# An antibody Fv against a Caldibacillus debilis chemotaxis protein

An isoleucine in a helical turn, followed by an arginine and a tyrosine, marks this site on a chemotaxis signal transduction protein from Caldibacillus debilis. All structures and outcomes here come from a structural model, so they are plausible predictions that no experiment has checked.

Target sequence: MATGLEEKELKMVVFAVNGKEYALDIRYVLSIERMMNITRVPGVAPYIKGVINLRGMITPVIDLRTRFSAGEKEWDEDTRIIIVTFGDKMVGLIVDAASDVLSIPGADIEPHPDLTEGETDGFIEGVIKQDNRLFNVLKIDKVLNLTEER

Starting Fv: VH: QVQLVQSGAEVKKPGASVKVSCKASGYNFGFYEMNWVRQATGQGLEWMGGMKVGLGITGYAQKFQGRVTMTTNTAISTAYMELSSLRSEDTAVYYCVRFIRDYNLGLLGSEEDPWGQGTLVTVSS VL: QSVLTQPPSASGTPGQRVTISCSGSSSNIGSYGVSWYQQLPGTAPKLLIYSNNKRPSGVPDRFSGSKSGTSASLAIGGLQSEDEADYYCAAEDDSNYFGTVFGGGTRLTVL

Numbering is sequential along each chain. Binder residues carry VH or VL, and all others belong to the target.

At the start, the isoleucine, I26, meets VH L55, VH I57 and VL Y97. VH F31 rests against L30, L54, M57 and M90, VH K52 hydrogen-bonds to the V29 backbone, and VL E92 forms a salt bridge with R27. Each round is compared with the baseline, the best design up to that point.

## Round 1: VL S26M, Y32L and D94H

The predicted effect of these mutations is negative, and the model cannot place the Fv reliably. In the baseline, VL D94 lies against K8, VL Y32 grazes K8 and R27, and VL S26 has no lasting contact. Removing an acid beside these basic residues may hurt, but its share cannot be separated.

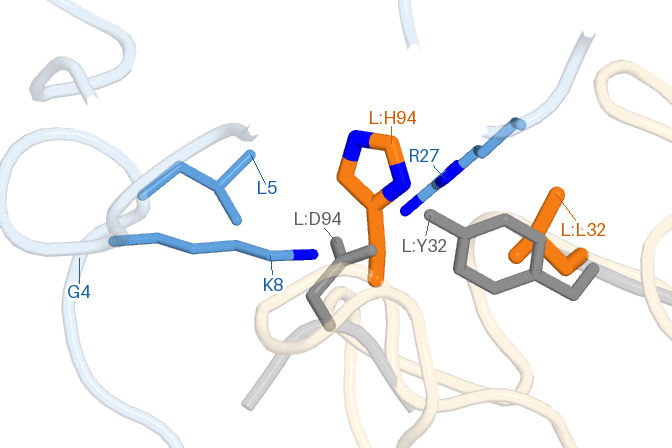
VL D94H and Y32L near G4, L5, K8 and R27, with old side chains gray, new ones orange and target residues blue. Only one of the repeated predictions is pictured each time, with dashes for its possible hydrogen bonds; only those that persist from model to model count as bonds in the text.

## Round 2: VH I57V, VH E111P and VL N96S

Together these have a positive predicted effect and become the baseline. The smaller VH V57 in CDR-H2 keeps I26 and V101 and adds K11. VH P111 in CDR-H3 is clear of the target, like the glutamate before it, and VL S96 gives up a faint touch on K8. Valine may fit better, or proline may stiffen its loop, but neither is tested alone.

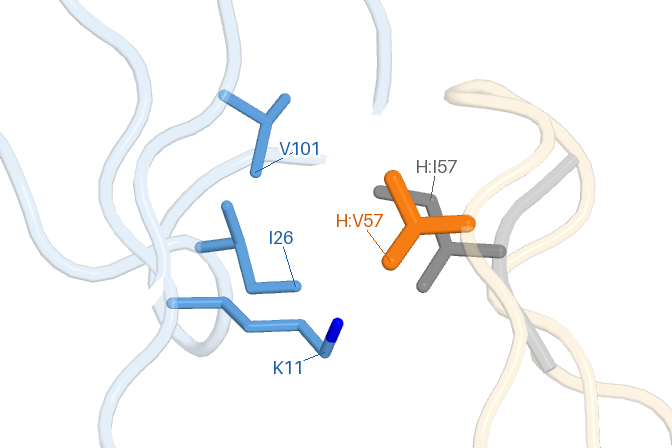
VH I57V with K11, I26 and V101.

## Round 3: VH V57Y

Tyrosine has an essentially neutral predicted effect, so valine stays. The ring keeps the same neighbors and adds a hydrogen bond to K11, while VH K52 loses one to the I26 backbone. The position seems to have room for bulk without rewarding it.

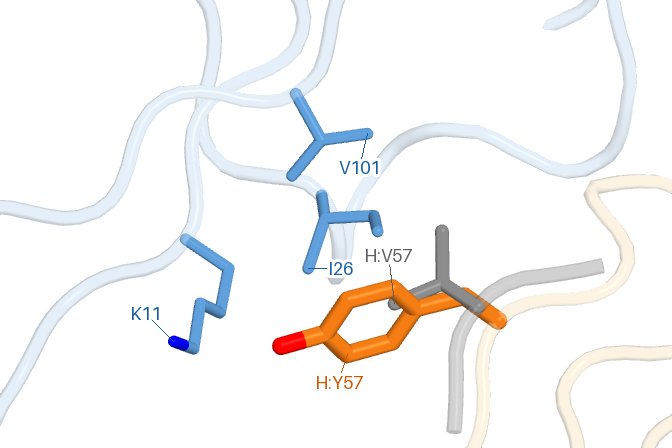
VH V57Y beside K11, I26 and V101.

## Round 4: VH F31A, VL S31T and VL E92D

The predicted effect is strongly negative, with no dependable binding arrangement. Alanine removes the CDR-H1 ring that covered L30, L54, M57 and M90. Aspartate shortens the acid that paired with K8 and R27, while VL S31 had no regular partner. Lost hydrophobic burial and lost salt bridges are both plausible causes.

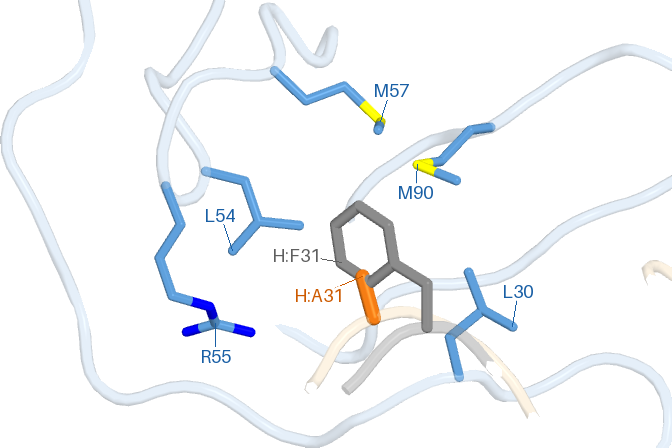
VH F31A with L30, L54, R55, M57 and M90.

## Round 5: VH N28L, VH L55V and VL S31Y

This combination also has a large negative predicted effect. VH L28 turns a glancing contact with R55 and M57 into packing, VL Y31 reaches K8, and VH F31 picks up S31. However, VH V55 retains only I26, where leucine also reached V29, S31 and I32. The gains probably fail to make up for the shorter CDR-H2 side chain.

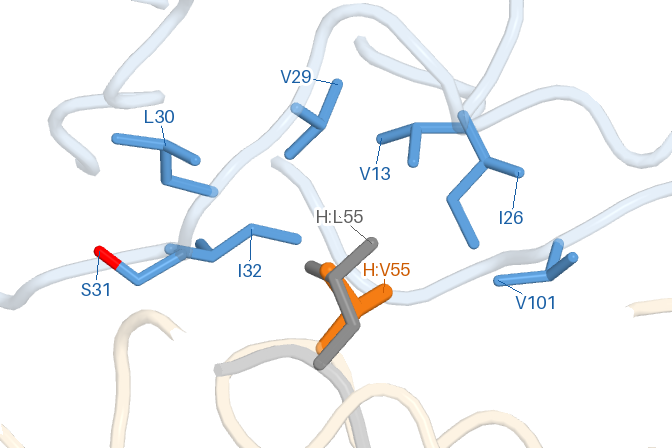
VH L55V among V13, I26, V29, L30, S31, I32 and V101.

## Round 6: VH L55N

On its own, this mutation has a strongly negative predicted effect and leaves the complex unresolved. Asparagine is close to leucine in size, but brings a polar amide to the largely nonpolar surface of I26, V29 and I32. Read with the valine variant, this suggests that the position needs both reach and hydrophobicity.

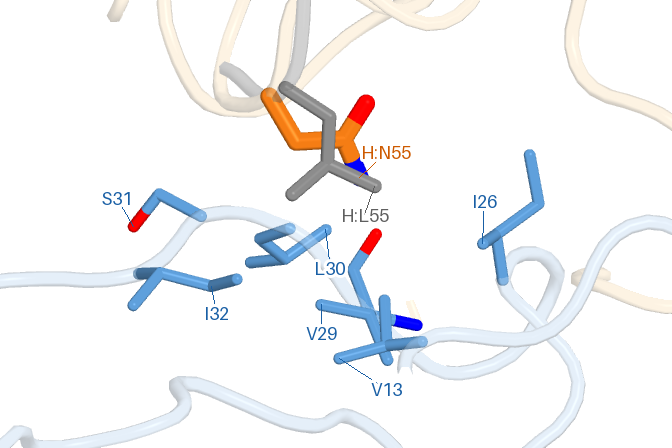
VH L55N, laid onto the earlier design's pose, with V13, I26, V29, L30, S31 and I32.

## Round 7: VH G109N

The predicted effect is negative. Neither residue at this CDR-H3 position holds a contact with the target, yet VH Y103 leaves D25 and VH K52 loses its bond to the I26 backbone. Glycine may allow a loop shape that asparagine disfavors, though the contacts do not establish this.

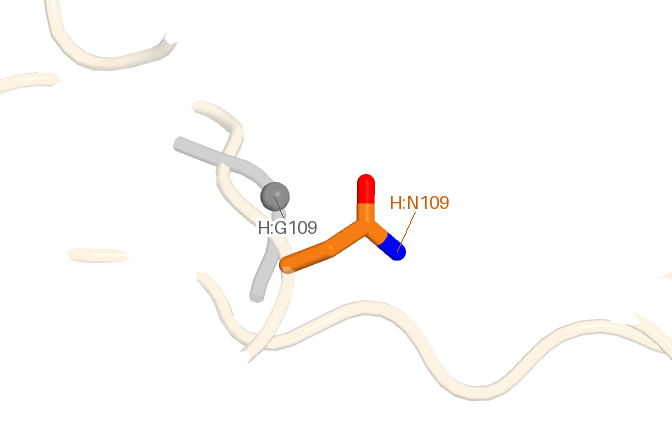
VH G109N, with no target residue close enough to draw.

## Round 8: VH K52Q, VH L55Y and VL Y97H

These mutations have a large negative predicted effect, and no reliable pose emerges. All three original residues touch I26. Glutamine removes the charge of a lysine bonded to the I26 and V29 backbone, tyrosine may crowd the leucine's space, and histidine offers K11 and I26 a smaller ring. Any of these could be responsible.

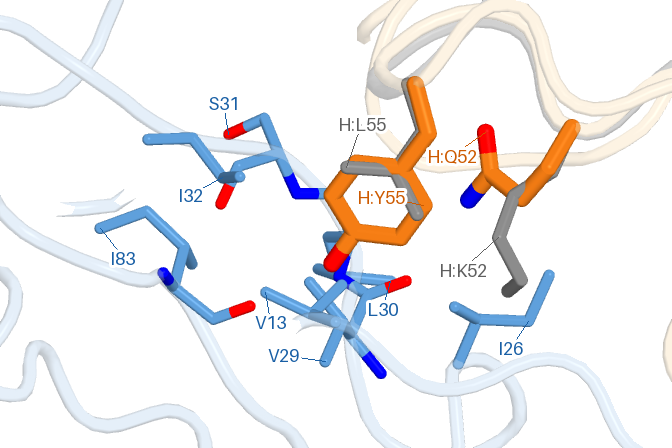
VH L55Y and K52Q, laid onto the earlier design's pose, with V13, I26, V29, L30, S31, I32 and I83.

## Round 9: VH G30T, D102E and G106H

The predicted effect is positive, and all three carry forward. VH T30 hydrogen-bonds to R55, where glycine only brushed L30. VH H106 trades a slight contact with R27 for packing against T85 and D88, plus hydrogen bonds to T85 and the G87 backbone. Meanwhile, VH E102 lacks the backbone bond that aspartate made to R27, and VH Y103 leaves D25 and Y28.

CDR-H3 appears to shift toward the loop holding G87 and D88. Polar side chains in place of the glycines plausibly outweigh the losses, though the credit belongs to the set.

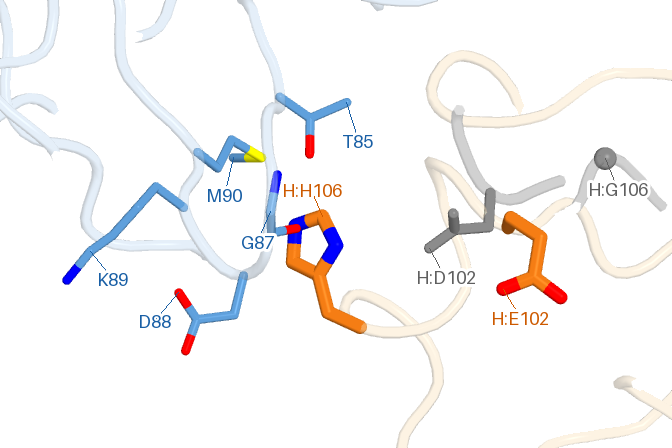
VH G106H and D102E, with the old binder laid onto the new pose, near T85, G87, D88, K89 and M90.

## Round 10: VH V57H, VH L107T and VL D94Y

Here the predicted effect is negative. VH H57 keeps I26 and V101 but loses K11, and VL Y94 still touches K8 but cannot form the aspartate's salt bridge. VH T107 moves from L30 to T85 and M90 and bonds to the G87 backbone, while VH L108 takes up L30.

Hydrogen bonds from VH H106 to T85 and from VH K52 to the I26 backbone disappear. The new contacts may simply displace better ones.

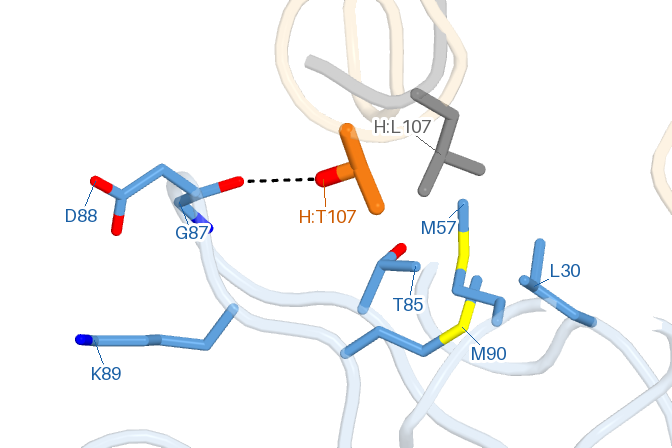
VH L107T with L30, M57, T85, G87, D88, K89 and M90.

## Round 11: VH K52F, VH Y103W and VL F98I

A strongly negative predicted effect follows, with the Fv's placement uncertain. Phenylalanine cannot reproduce the lysine's hydrogen bonds to the backbone of I26, R27 and V29, which makes it a likely culprit. Enlarging the ring against T85 at VH 103 and removing the one against I26 at VL 98 could also contribute.

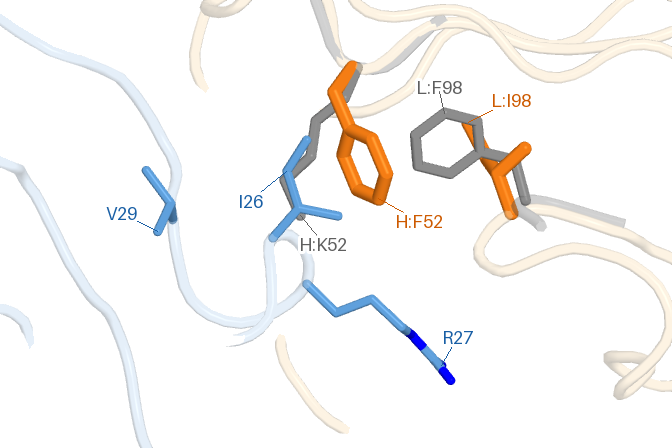
VH K52F and VL F98I with I26, R27 and V29.

## Round 12: VH L108P

The predicted effect is about neutral, and the baseline stands. Proline touches M57, whereas leucine had no consistent partner, and VL Y32 gains R27. In exchange, VH V57 leaves V101 and VH K52 loses its bond to the I26 backbone. These changes seem to cancel.

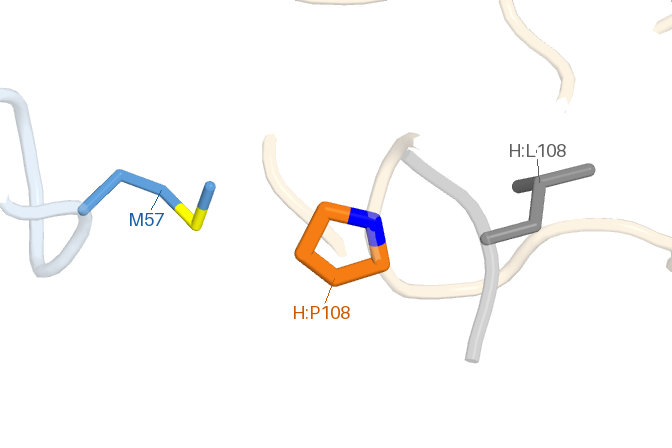
VH L108P beside M57.

## Round 13: VH K52H, Y103F and H106D

For this set the predicted effect is strongly negative, and the model finds no convincing complex. Histidine at VH 52 is shorter than lysine and mostly uncharged, so it probably serves the backbone carbonyls poorly. VH D106 puts an acid where histidine met the acidic D88, inviting repulsion, and VH F103 drops the hydroxyl from the ring beside T85. Their separate effects are unknown.

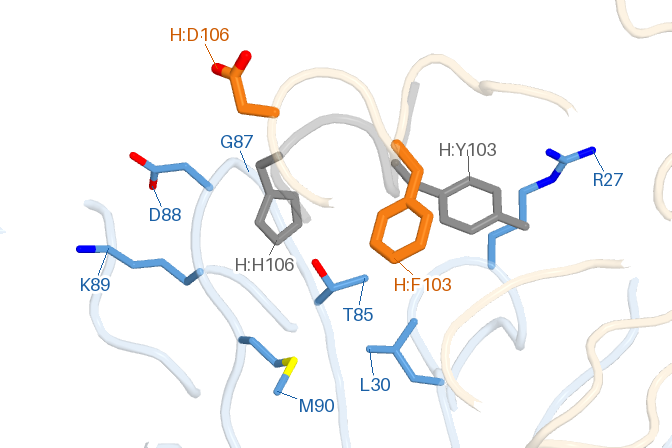
VH Y103F and H106D, laid onto the earlier design's pose, with R27, L30, T85, G87, D88, K89 and M90.

## Round 14: VL G99L

This mutation has a positive predicted effect and joins the baseline. Neither glycine nor leucine maintains a target contact. Nearby, VL Y97 gains a hydrogen bond to the K11 backbone, and VL D94 stops packing against K8. The benefit is presumably indirect, perhaps because leucine steadies CDR-L3.

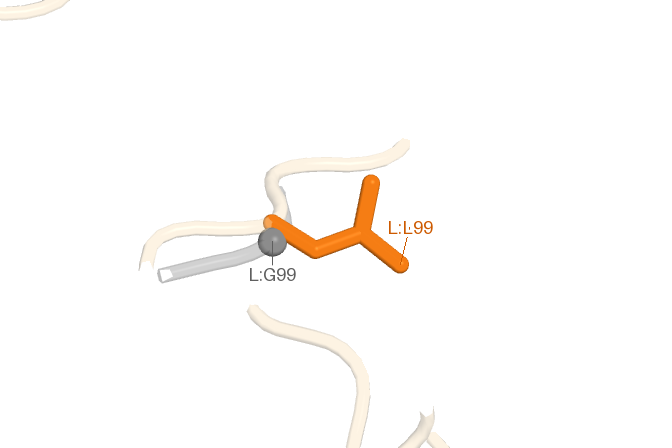
VL G99L, with no target residue near enough to draw.

## Round 15: VH V57Y, VH H106P and VL Y97F

The predicted effect is negative, so these are not kept. VL F97 touches K11, I26 and R27, but loses L10 and the tyrosine's hydrogen bonds to D25 and the K11 backbone. VH P106 keeps only its packing against G87, having no donor to bond with it. VH Y57 adds I26 to the valine's K11 and V101.

Elsewhere, VH K52 lies against I26 but loses its bonds to the I26 and R27 backbone, VH L55 leaves V13, and VH L107 gains L30 and T85. Since VH V57Y was neutral on an earlier baseline, the other two mutations are likelier causes.

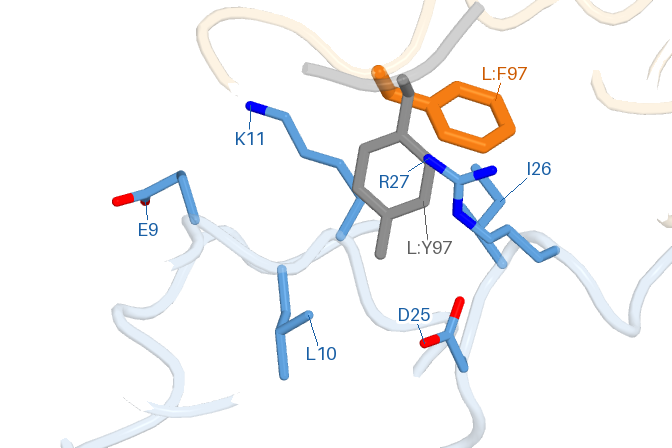
VL Y97F with E9, L10, K11, D25, I26 and R27.

## The resulting design

The best design comes from round 14. It carries VH G30T, I57V, D102E, G106H and E111P with VL N96S and G99L. Its predicted improvement over the start is large, and its interface is modelled with confidence.

Final Fv: VH: QVQLVQSGAEVKKPGASVKVSCKASGYNFTFYEMNWVRQATGQGLEWMGGMKVGLGVTGYAQKFQGRVTMTTNTAISTAYMELSSLRSEDTAVYYCVRFIREYNLHLLGSPEDPWGQGTLVTVSS VL: QSVLTQPPSASGTPGQRVTISCSGSSSNIGSYGVSWYQQLPGTAPKLLIYSNNKRPSGVPDRFSGSKSGTSASLAIGGLQSEDEADYYCAAEDDSSYFLTVFGGGTRLTVL

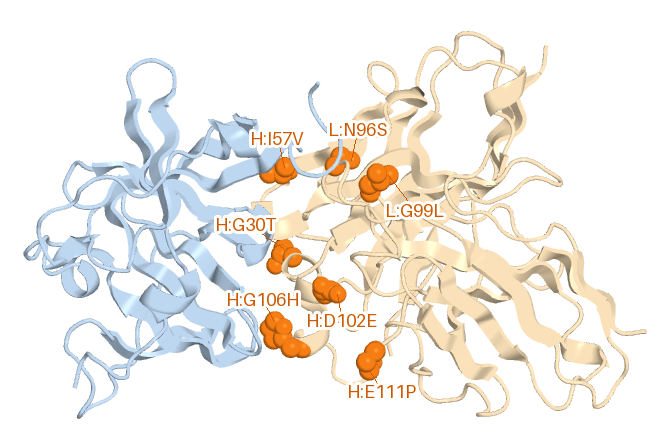
The whole final complex, with the target pale blue, the binder pale orange and side chains that differ from the start as orange spheres.

## What this target wants

The predictions favor a hydrophobic core at two neighboring patches. Leucine at VH 55 fills the one lined by V13, I26, V29 and I32, and it is the best-supported requirement. Phenylalanine at VH 31 covers L30, L54, M57 and M90. VL F98 adds a ring against I26, and VH L107 meets M90.

Around this core, they favor hydrogen-bonding side chains: lysine at VH 52 for the backbone of I26, R27 and V29, threonine at VH 30 for R55, histidine at VH 106 for the G87 backbone, and tyrosine at VL 97 for D25. These preferences, like those for the two phenylalanines and VH L107, rest on combined mutations.

Away from the target, the predictions favor glycine over asparagine at VH 109 and leucine over glycine at VL 99. VH 57 tolerates tyrosine and VH 108 proline, without gain. Avoid shortening VH L55 or making it polar, and be wary of replacing VH K52 or the acids at VL 92 and 94, since every set that did so fared worse. Extra contacts at the rim are not expected to repay a weakened core.